Q: The target is a peptidase A2 domain-containing protein from unclassified Candidatus Altiarchaeales.

Target sequence: MYSECTMKIKIKGNIPIITPIMIKGSREKIVRMLWDTGARVTMLSWKTLEFCGYEPYLIQKTASVTTANGVVECPIIKVREISLGKFKAKNIDVISHDIPELIRIEGLIGLNFIENFRVCIDYKKGCMEIE

Starting nanobody, numbered sequentially along its chain: QVQLVESGGGVVQPGRSLRLSCAASGSTLPIFNVGWYRQAPGKQRELVASILVFFGLVNYADSVKGRFTISRDNSKNTMYLQMNSLKPEDTAVYYCYALYVRVDDDDDNDFYDYWGQGTQVTVSS

Predicted starting complex, target first:
Amino acid sequence: MYSECTMKIKIKGNIPIITPIMIKGSREKIVRMLWDTGARVTMLSWKTLEFCGYEPYLIQKTASVTTANGVVECPIIKVREISLGKFKAKNIDVISHDIPELIRIEGLIGLNFIENFRVCIDYKKGCMEIE
Amino acid sequence: QVQLVESGGGVVQPGRSLRLSCAASGSTLPIFNVGWYRQAPGKQRELVASILVFFGLVNYADSVKGRFTISRDNSKNTMYLQMNSLKPEDTAVYYCYALYVRVDDDDDNDFYDYWGQGTQVTVSS
């Protein structure tokens, strides 16, 4: 039986920006990510993946990503672990994407992470609960 | 003053199509996200489709995938929602949403969200 404490996160607006999220590879990095239930697969910047010891430039496997101008192919790799406190996903698929540094958001947390947990968002209270 | 004005709602029979428009004005800030949300009576507002402009990505709710298409005009003044194969379950008030970002040199980015007034879509025989 899996026993987990409920985590409550205050959110601002209708798209939560979540930190600290730990990205693990040969090195670890704490990042800020957009929590996006509309994204099927988690996405990280090339810079973040390279820092953690992954080499997206060498990966030939791709995933299709729907953009406003059509479908494009982006490298997809297995990341050893992504965690938010106690809530972890291991060997998780991550799409490598070019994300502007100026906004200080290093990626999108998608359904392939989220679906591992019970998640509720209360927009009136401005909070997210994860079990 | 930011304004988002929806149009194109109405009453249609199941299986028919509608196209919603949202005209945006009044801001020089970059757009972070635009989208359509909907709310049926007694239910929570839910995302229908969005464009994450900074990421260049489009998202759809599972319930509308393959039936609805979000798009933007090249001028970035107007976005659209093409709604095909409409079902009674699509009956709701549809809201245009825009999230603007101000990039700050010394602080976190500031985000400013705006909503349109809504346009009614009713799918019934």

A: All structures and outcomes discussed here are a model's predictions, plausible but not verified by measurement.

Q: The first step is G56R, in the binder's CDR2. What does it do?

A: The model cannot place the starting design reliably on the target, so G56 has no contacts to describe. The predicted effect is neutral, and the starting sequence remains the working design. The arginine variant is not placed reliably either, leaving no structural explanation.

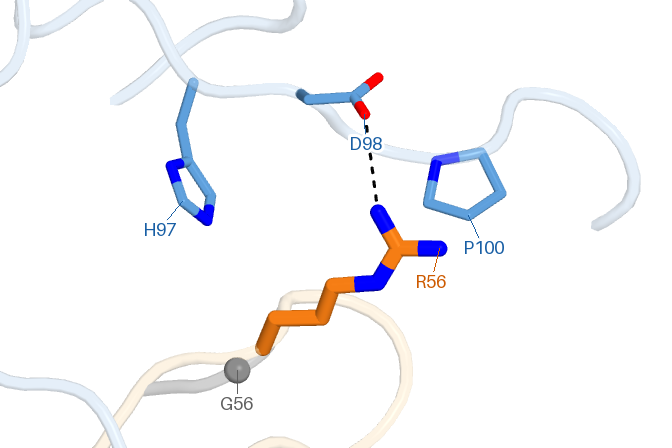
G56R with target H97, D98 and P100; close-ups show the old side chain in gray, the new one in orange and target residues in blue. Only one of the repeated predictions is pictured each time, with dashes for its possible hydrogen bonds; the discussion ignores those that don't recur across predictions.

Q: What about V58A, further along CDR2?

A: Again, the old residue has no dependable contacts. The modelled interface improves, and V58A enters the working design. The binder now takes up a defined position, with the backbone of its A58 hydrogen-bonded to the backbone of T66, in a target strand. Since that bond needs no side chain, the smaller alanine may simply let the two chains approach each other.

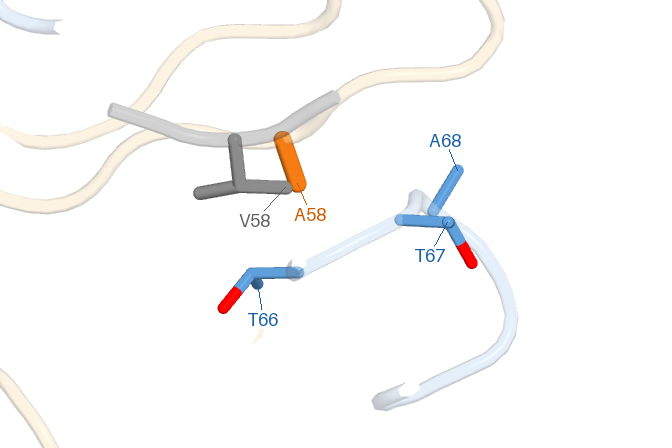
V58A with target T66, T67 and A68.

Q: How does F55Y fare in the same loop?

A: Binder F55 rests against target I99, I105, G107 and L108, while its backbone hydrogen-bonds to target H97. The mutation is predicted to weaken binding greatly, so F55 stays. The variant has no settled position on the target. Tyrosine adds only a hydroxyl at the ring's tip, which suggests that this hydrophobic pocket lacks either room or a polar partner at that depth.

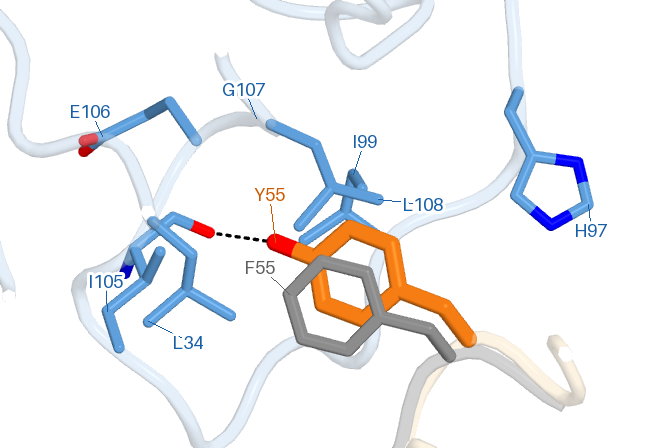
F55Y with target L34, H97, I99, I105, G107 and L108.

Q: And F55D?

A: This replaces the same ring, lying among target I99, I105, G107 and L108. The modelled interface deteriorates sharply, and the mutation is dropped. No reliable complex emerges. A likely reason is the cost of stripping water from a charged carboxylate to put it among nonpolar side chains.

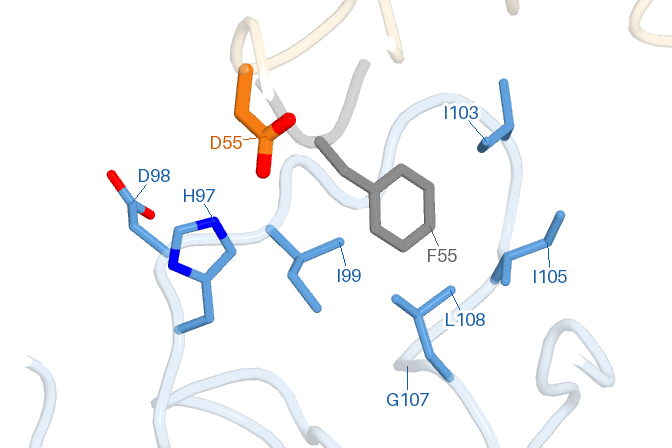
F55D, laid onto the earlier design's pose, with target H97, I99, I105, G107 and L108.

Q: What happens with L57F, also in CDR2?

A: Binder L57 lies against M43 and H97, both in target strands. With phenylalanine the design is less likely to bind, by the model, so leucine is retained. The binder's placement becomes uncertain. Both residues are hydrophobic, so shape may be the issue: a broad, rigid ring might not fit where leucine does.

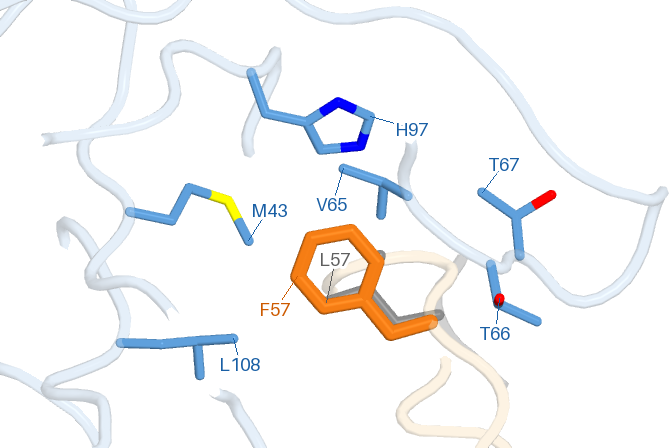
L57F with target M43, V65, T66, T67, H97 and L108.

Q: Over in CDR3, what does D105S do?

A: Binder D105 only grazes target R104. The prediction is essentially unchanged, and the working design keeps aspartate. Serine makes no lasting target contact, and binder V103 loses its packing against target L102. Neither the charge nor that packing seems to matter much here.

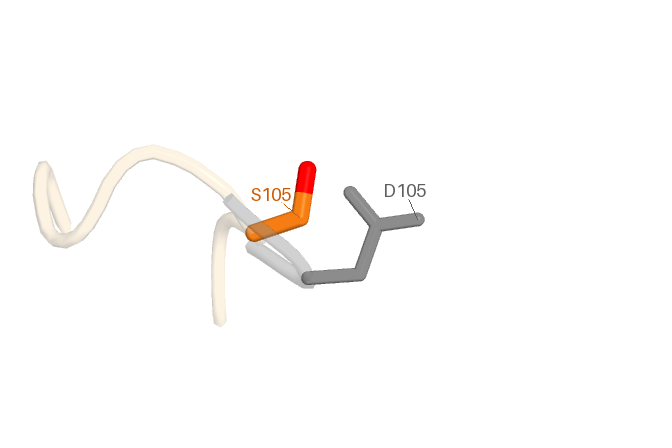
D105S, with no target residue close enough to be drawn.

Q: Back in CDR2, what about G56N?

A: In the working design, binder G56 forms a backbone-to-backbone hydrogen bond with target A68. The predicted effect is positive, and G56N is carried forward. Asparagine itself only brushes target T66, T67, A68, N69 and H97. Further away, binder D107 gains a salt bridge with target R32 and the backbone of binder D105 bonds to target R104, while binder V103 leaves target L102. The benefit may come from a shift in how the whole binder sits, as the local contacts do not explain it.

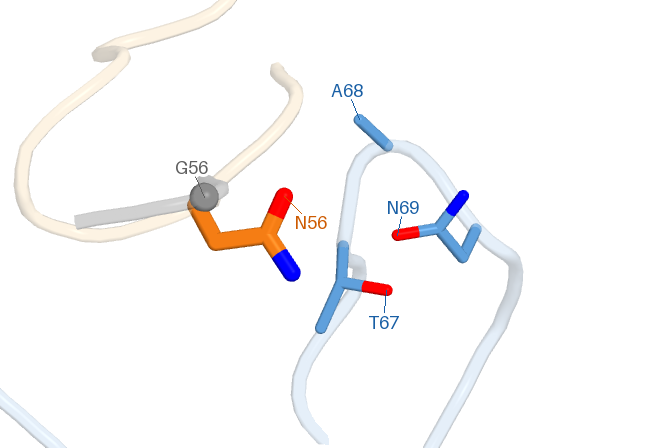
G56N with target T67, A68 and N69.

Q: What does F32N do in CDR1?

A: Binder F32 packs against target I103 and I105. The modelled interface deteriorates, so phenylalanine stays. Asparagine makes just a glancing contact with target L34. Other contacts rearrange: binder N56 gains a backbone bond with target A68, for instance, but CDR3 loses backbone bonds to target R32 and R104 and packing on target I15. A small polar amide probably cannot cover the isoleucines as the ring does.

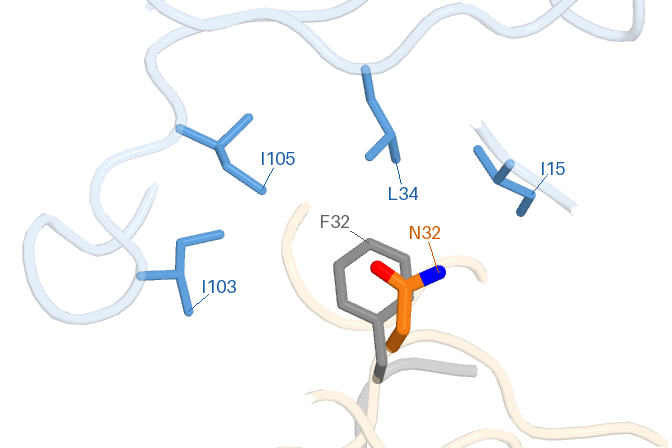
F32N with target I15, L34, I103 and I105.

Q: How about D107S, in CDR3?

A: Binder D107 forms salt bridges with target R32 and R104, and also meets R32 through packing and a backbone hydrogen bond. By the model, the variant is about as likely to bind, and it is not adopted. Serine keeps only a faint contact with target R32, and binder D105 loses its backbone bond to target R104. The salt bridges may add little overall, as is common when water competes for the charges.

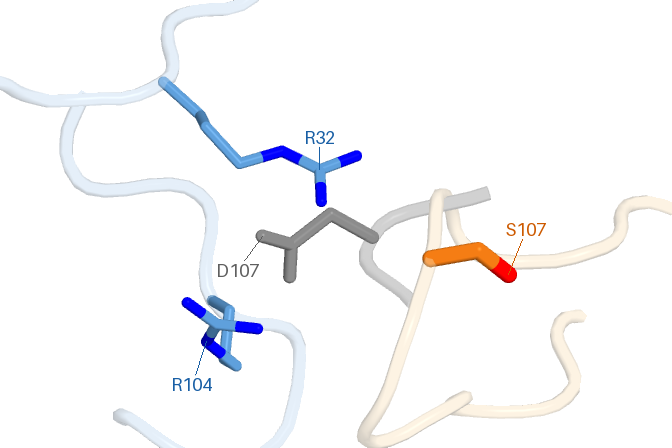
D107S with target R32 and R104.

Q: What comes of F54R, in CDR2?

A: Binder F54 leans on target I103. The mutation is predicted to weaken binding and is set aside. The model no longer finds a dependable arrangement of the two proteins. Arginine's charged tip is presumably a poor substitute for an aromatic ring against this hydrophobic part of a target loop.

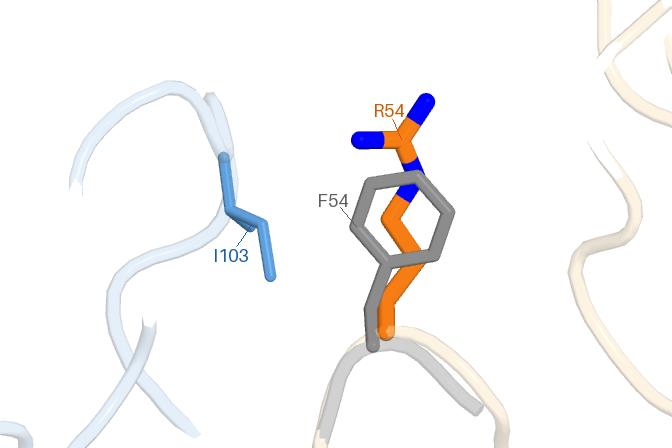
F54R with target I103.

Q: And Y112N, in CDR3?

A: Binder Y112 has no persistent contact with the target. The predicted effect is negligible, so tyrosine remains. Asparagine finds no partner either, which suggests the position lies outside the interface. The backbone bond from binder D105 to target R104 disappears, again at no evident cost.

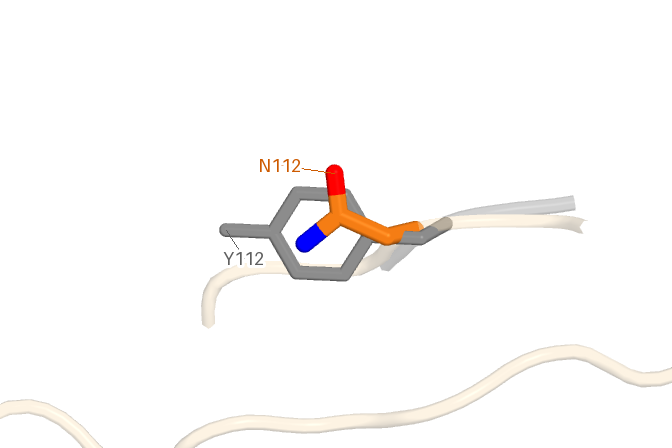
Y112N, with no target residue near enough to be shown.

Q: What does N56L do in CDR2?

A: Binder N56 lightly touches the target stretch from T66 to N69, along with H97. The predicted effect is negative, and the working design keeps asparagine. Leucine does make the backbone-to-backbone bond with target A68, so that bond alone does not decide the outcome. A compact polar side chain may suit this largely polar stretch better than a greasy one.

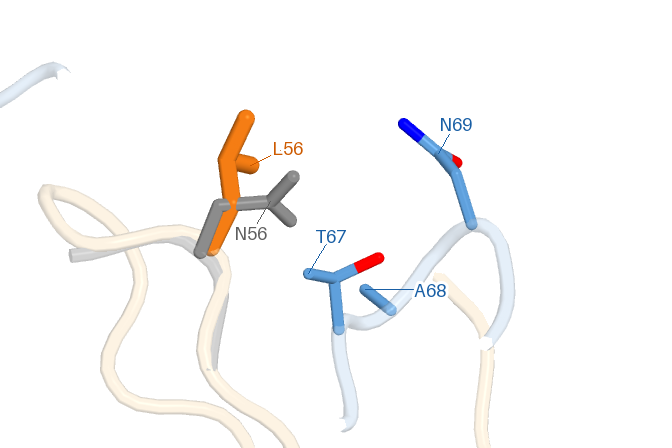
N56L with target T67, A68 and N69.

Q: How does F55E fare?

A: Binder F55 still sits among target I99, I105, G107 and L108, with its backbone bonded to target H97. By the model, the variant is far less likely to bind, and it is discarded. It cannot be placed with any certainty. Glutamate reaches further than aspartate yet fares similarly, supporting the idea that this pocket rejects negative charge.

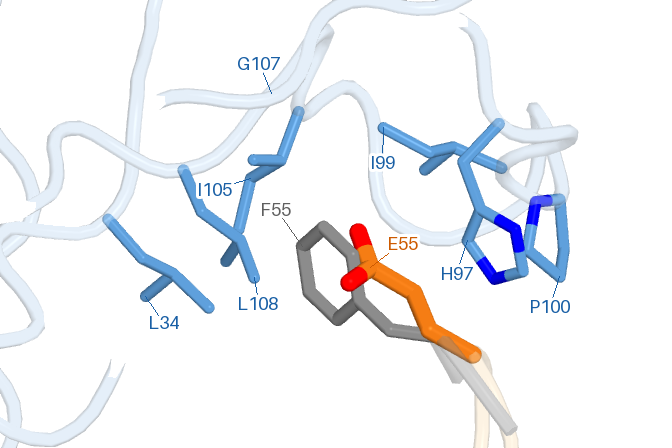
F55E with target L34, H97, I99, I105, G107 and L108.

Q: What about N109Y, in CDR3?

A: Binder N109 only skims target K12, R32, I103 and I105. The mutation is predicted to strengthen binding and joins the working design. Tyrosine packs against target I17, R32, I103 and I105, and hydrogen-bonds to the backbone of I103. Its ring probably fills space that asparagine leaves open, while its hydroxyl finds a partner. That seems to outweigh the backbone bonds lost from binder D105 and D107 to target R104 and R32, respectively.

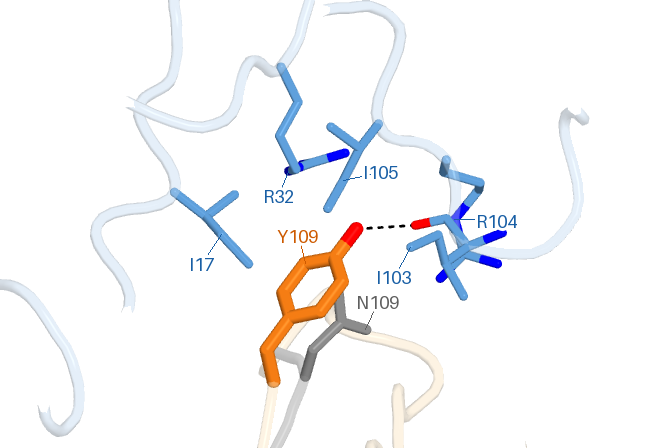
N109Y with target I17, R32, I103, R104 and I105.

Q: How does F55T fare, in CDR2?

A: The outgoing ring contacts target I99, I105, G107 and L108, and the residue's backbone bonds to target H97. The modelled interface improves, so F55T is kept. Threonine preserves that bond and the packing on target I99 and L108. Binder F54 trades target L102 for L34 and I99, binder P30 gains target I103, and binder L99 loses target I15.

Small, branched and uncharged, threonine may cover part of the pocket while letting its neighbours settle closer, without tyrosine's length or the acids' charge. Those other substitutions come before N109Y, however, so the comparison is imperfect.

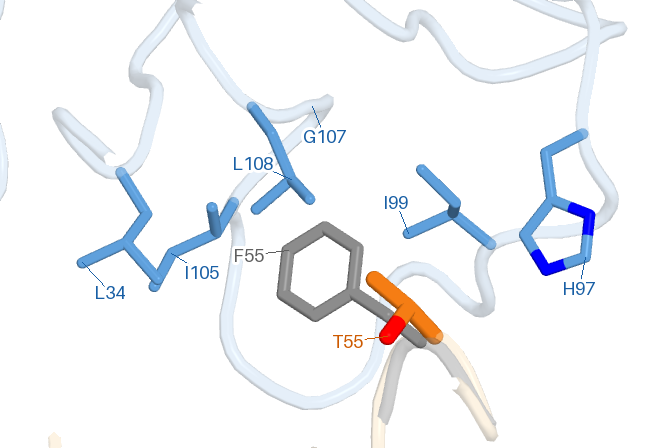
F55T with target L34, H97, I99, I105, G107 and L108.

Q: What happens with F111I, in CDR3?

A: Binder F111 lies across target I15 and I17. The predicted effect is strongly negative, and phenylalanine is retained. Isoleucine contacts target K12 and I15 but no longer I17. Binder V103, D104 and D107 lose contacts with target I103, R104 and R32, respectively, and new packing by binder T55, L99 and V101 does not compensate. The flat ring may brace CDR3 in a way that a branched hydrophobic side chain cannot.

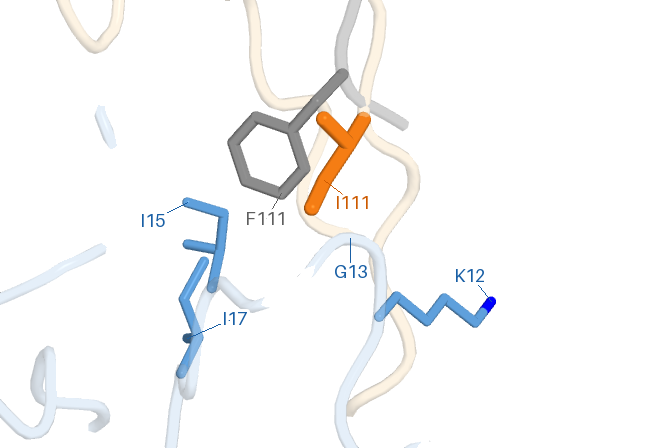
F111I with target K12, G13, I15 and I17.

Q: Which design comes out best overall?

A: The one carrying V58A, G56N, N109Y and F55T. By the model, it is far more likely to bind than the starting nanobody, and its interface is predicted with confidence.

Final sequence: QVQLVESGGGVVQPGRSLRLSCAASGSTLPIFNVGWYRQAPGKQRELVASILVFTNLANYADSVKGRFTISRDNSKNTMYLQMNSLKPEDTAVYYCYALYVRVDDDDDYDFYDYWGQGTQVTVSS

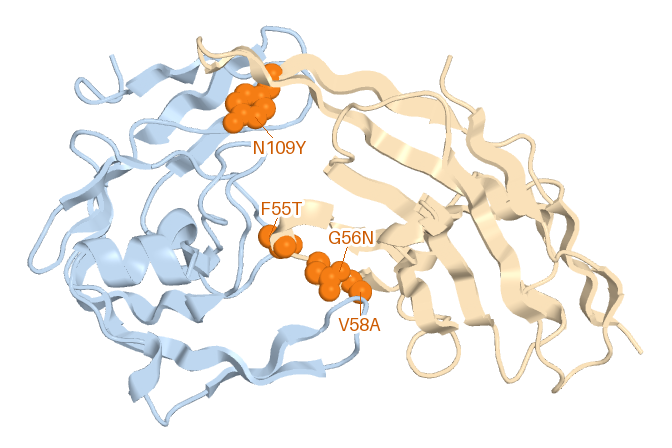
The whole final complex, with the target in pale blue, the binder in pale orange and the side chains that differ from the start as orange spheres.

Q: So what does this target want from a binder?

A: The predictions favor well-fitted cover for its hydrophobic loop residues, especially I15, I17, L34, I99, I103, I105 and L108. Aromatic rings at binder positions 32, 54, 109 and 111 supply much of it, with binder P30, L52 and V103 alongside. In the final complex, binder Y109 also hydrogen-bonds to the target backbone at I103 and R104.

In CDR2, they favor compact residues where the binder's backbone makes hydrogen bonds: threonine at 55 for target H97, asparagine at 56 for target A68, and alanine at 58 for target T66. That asparagine also bonds to target N69, and leucine at binder position 57 covers target M43. Salt bridges join binder D107 to target R32 and binder D110 to target K12, but the former appears dispensable and the latter is untested.

The predictions argue against an acid or tyrosine at binder position 55, arginine at 54, asparagine at 32, leucine at 56, phenylalanine at 57 and isoleucine at 111. Hydrophobicity alone appears insufficient, and each side chain's size and shape should match its patch of the target.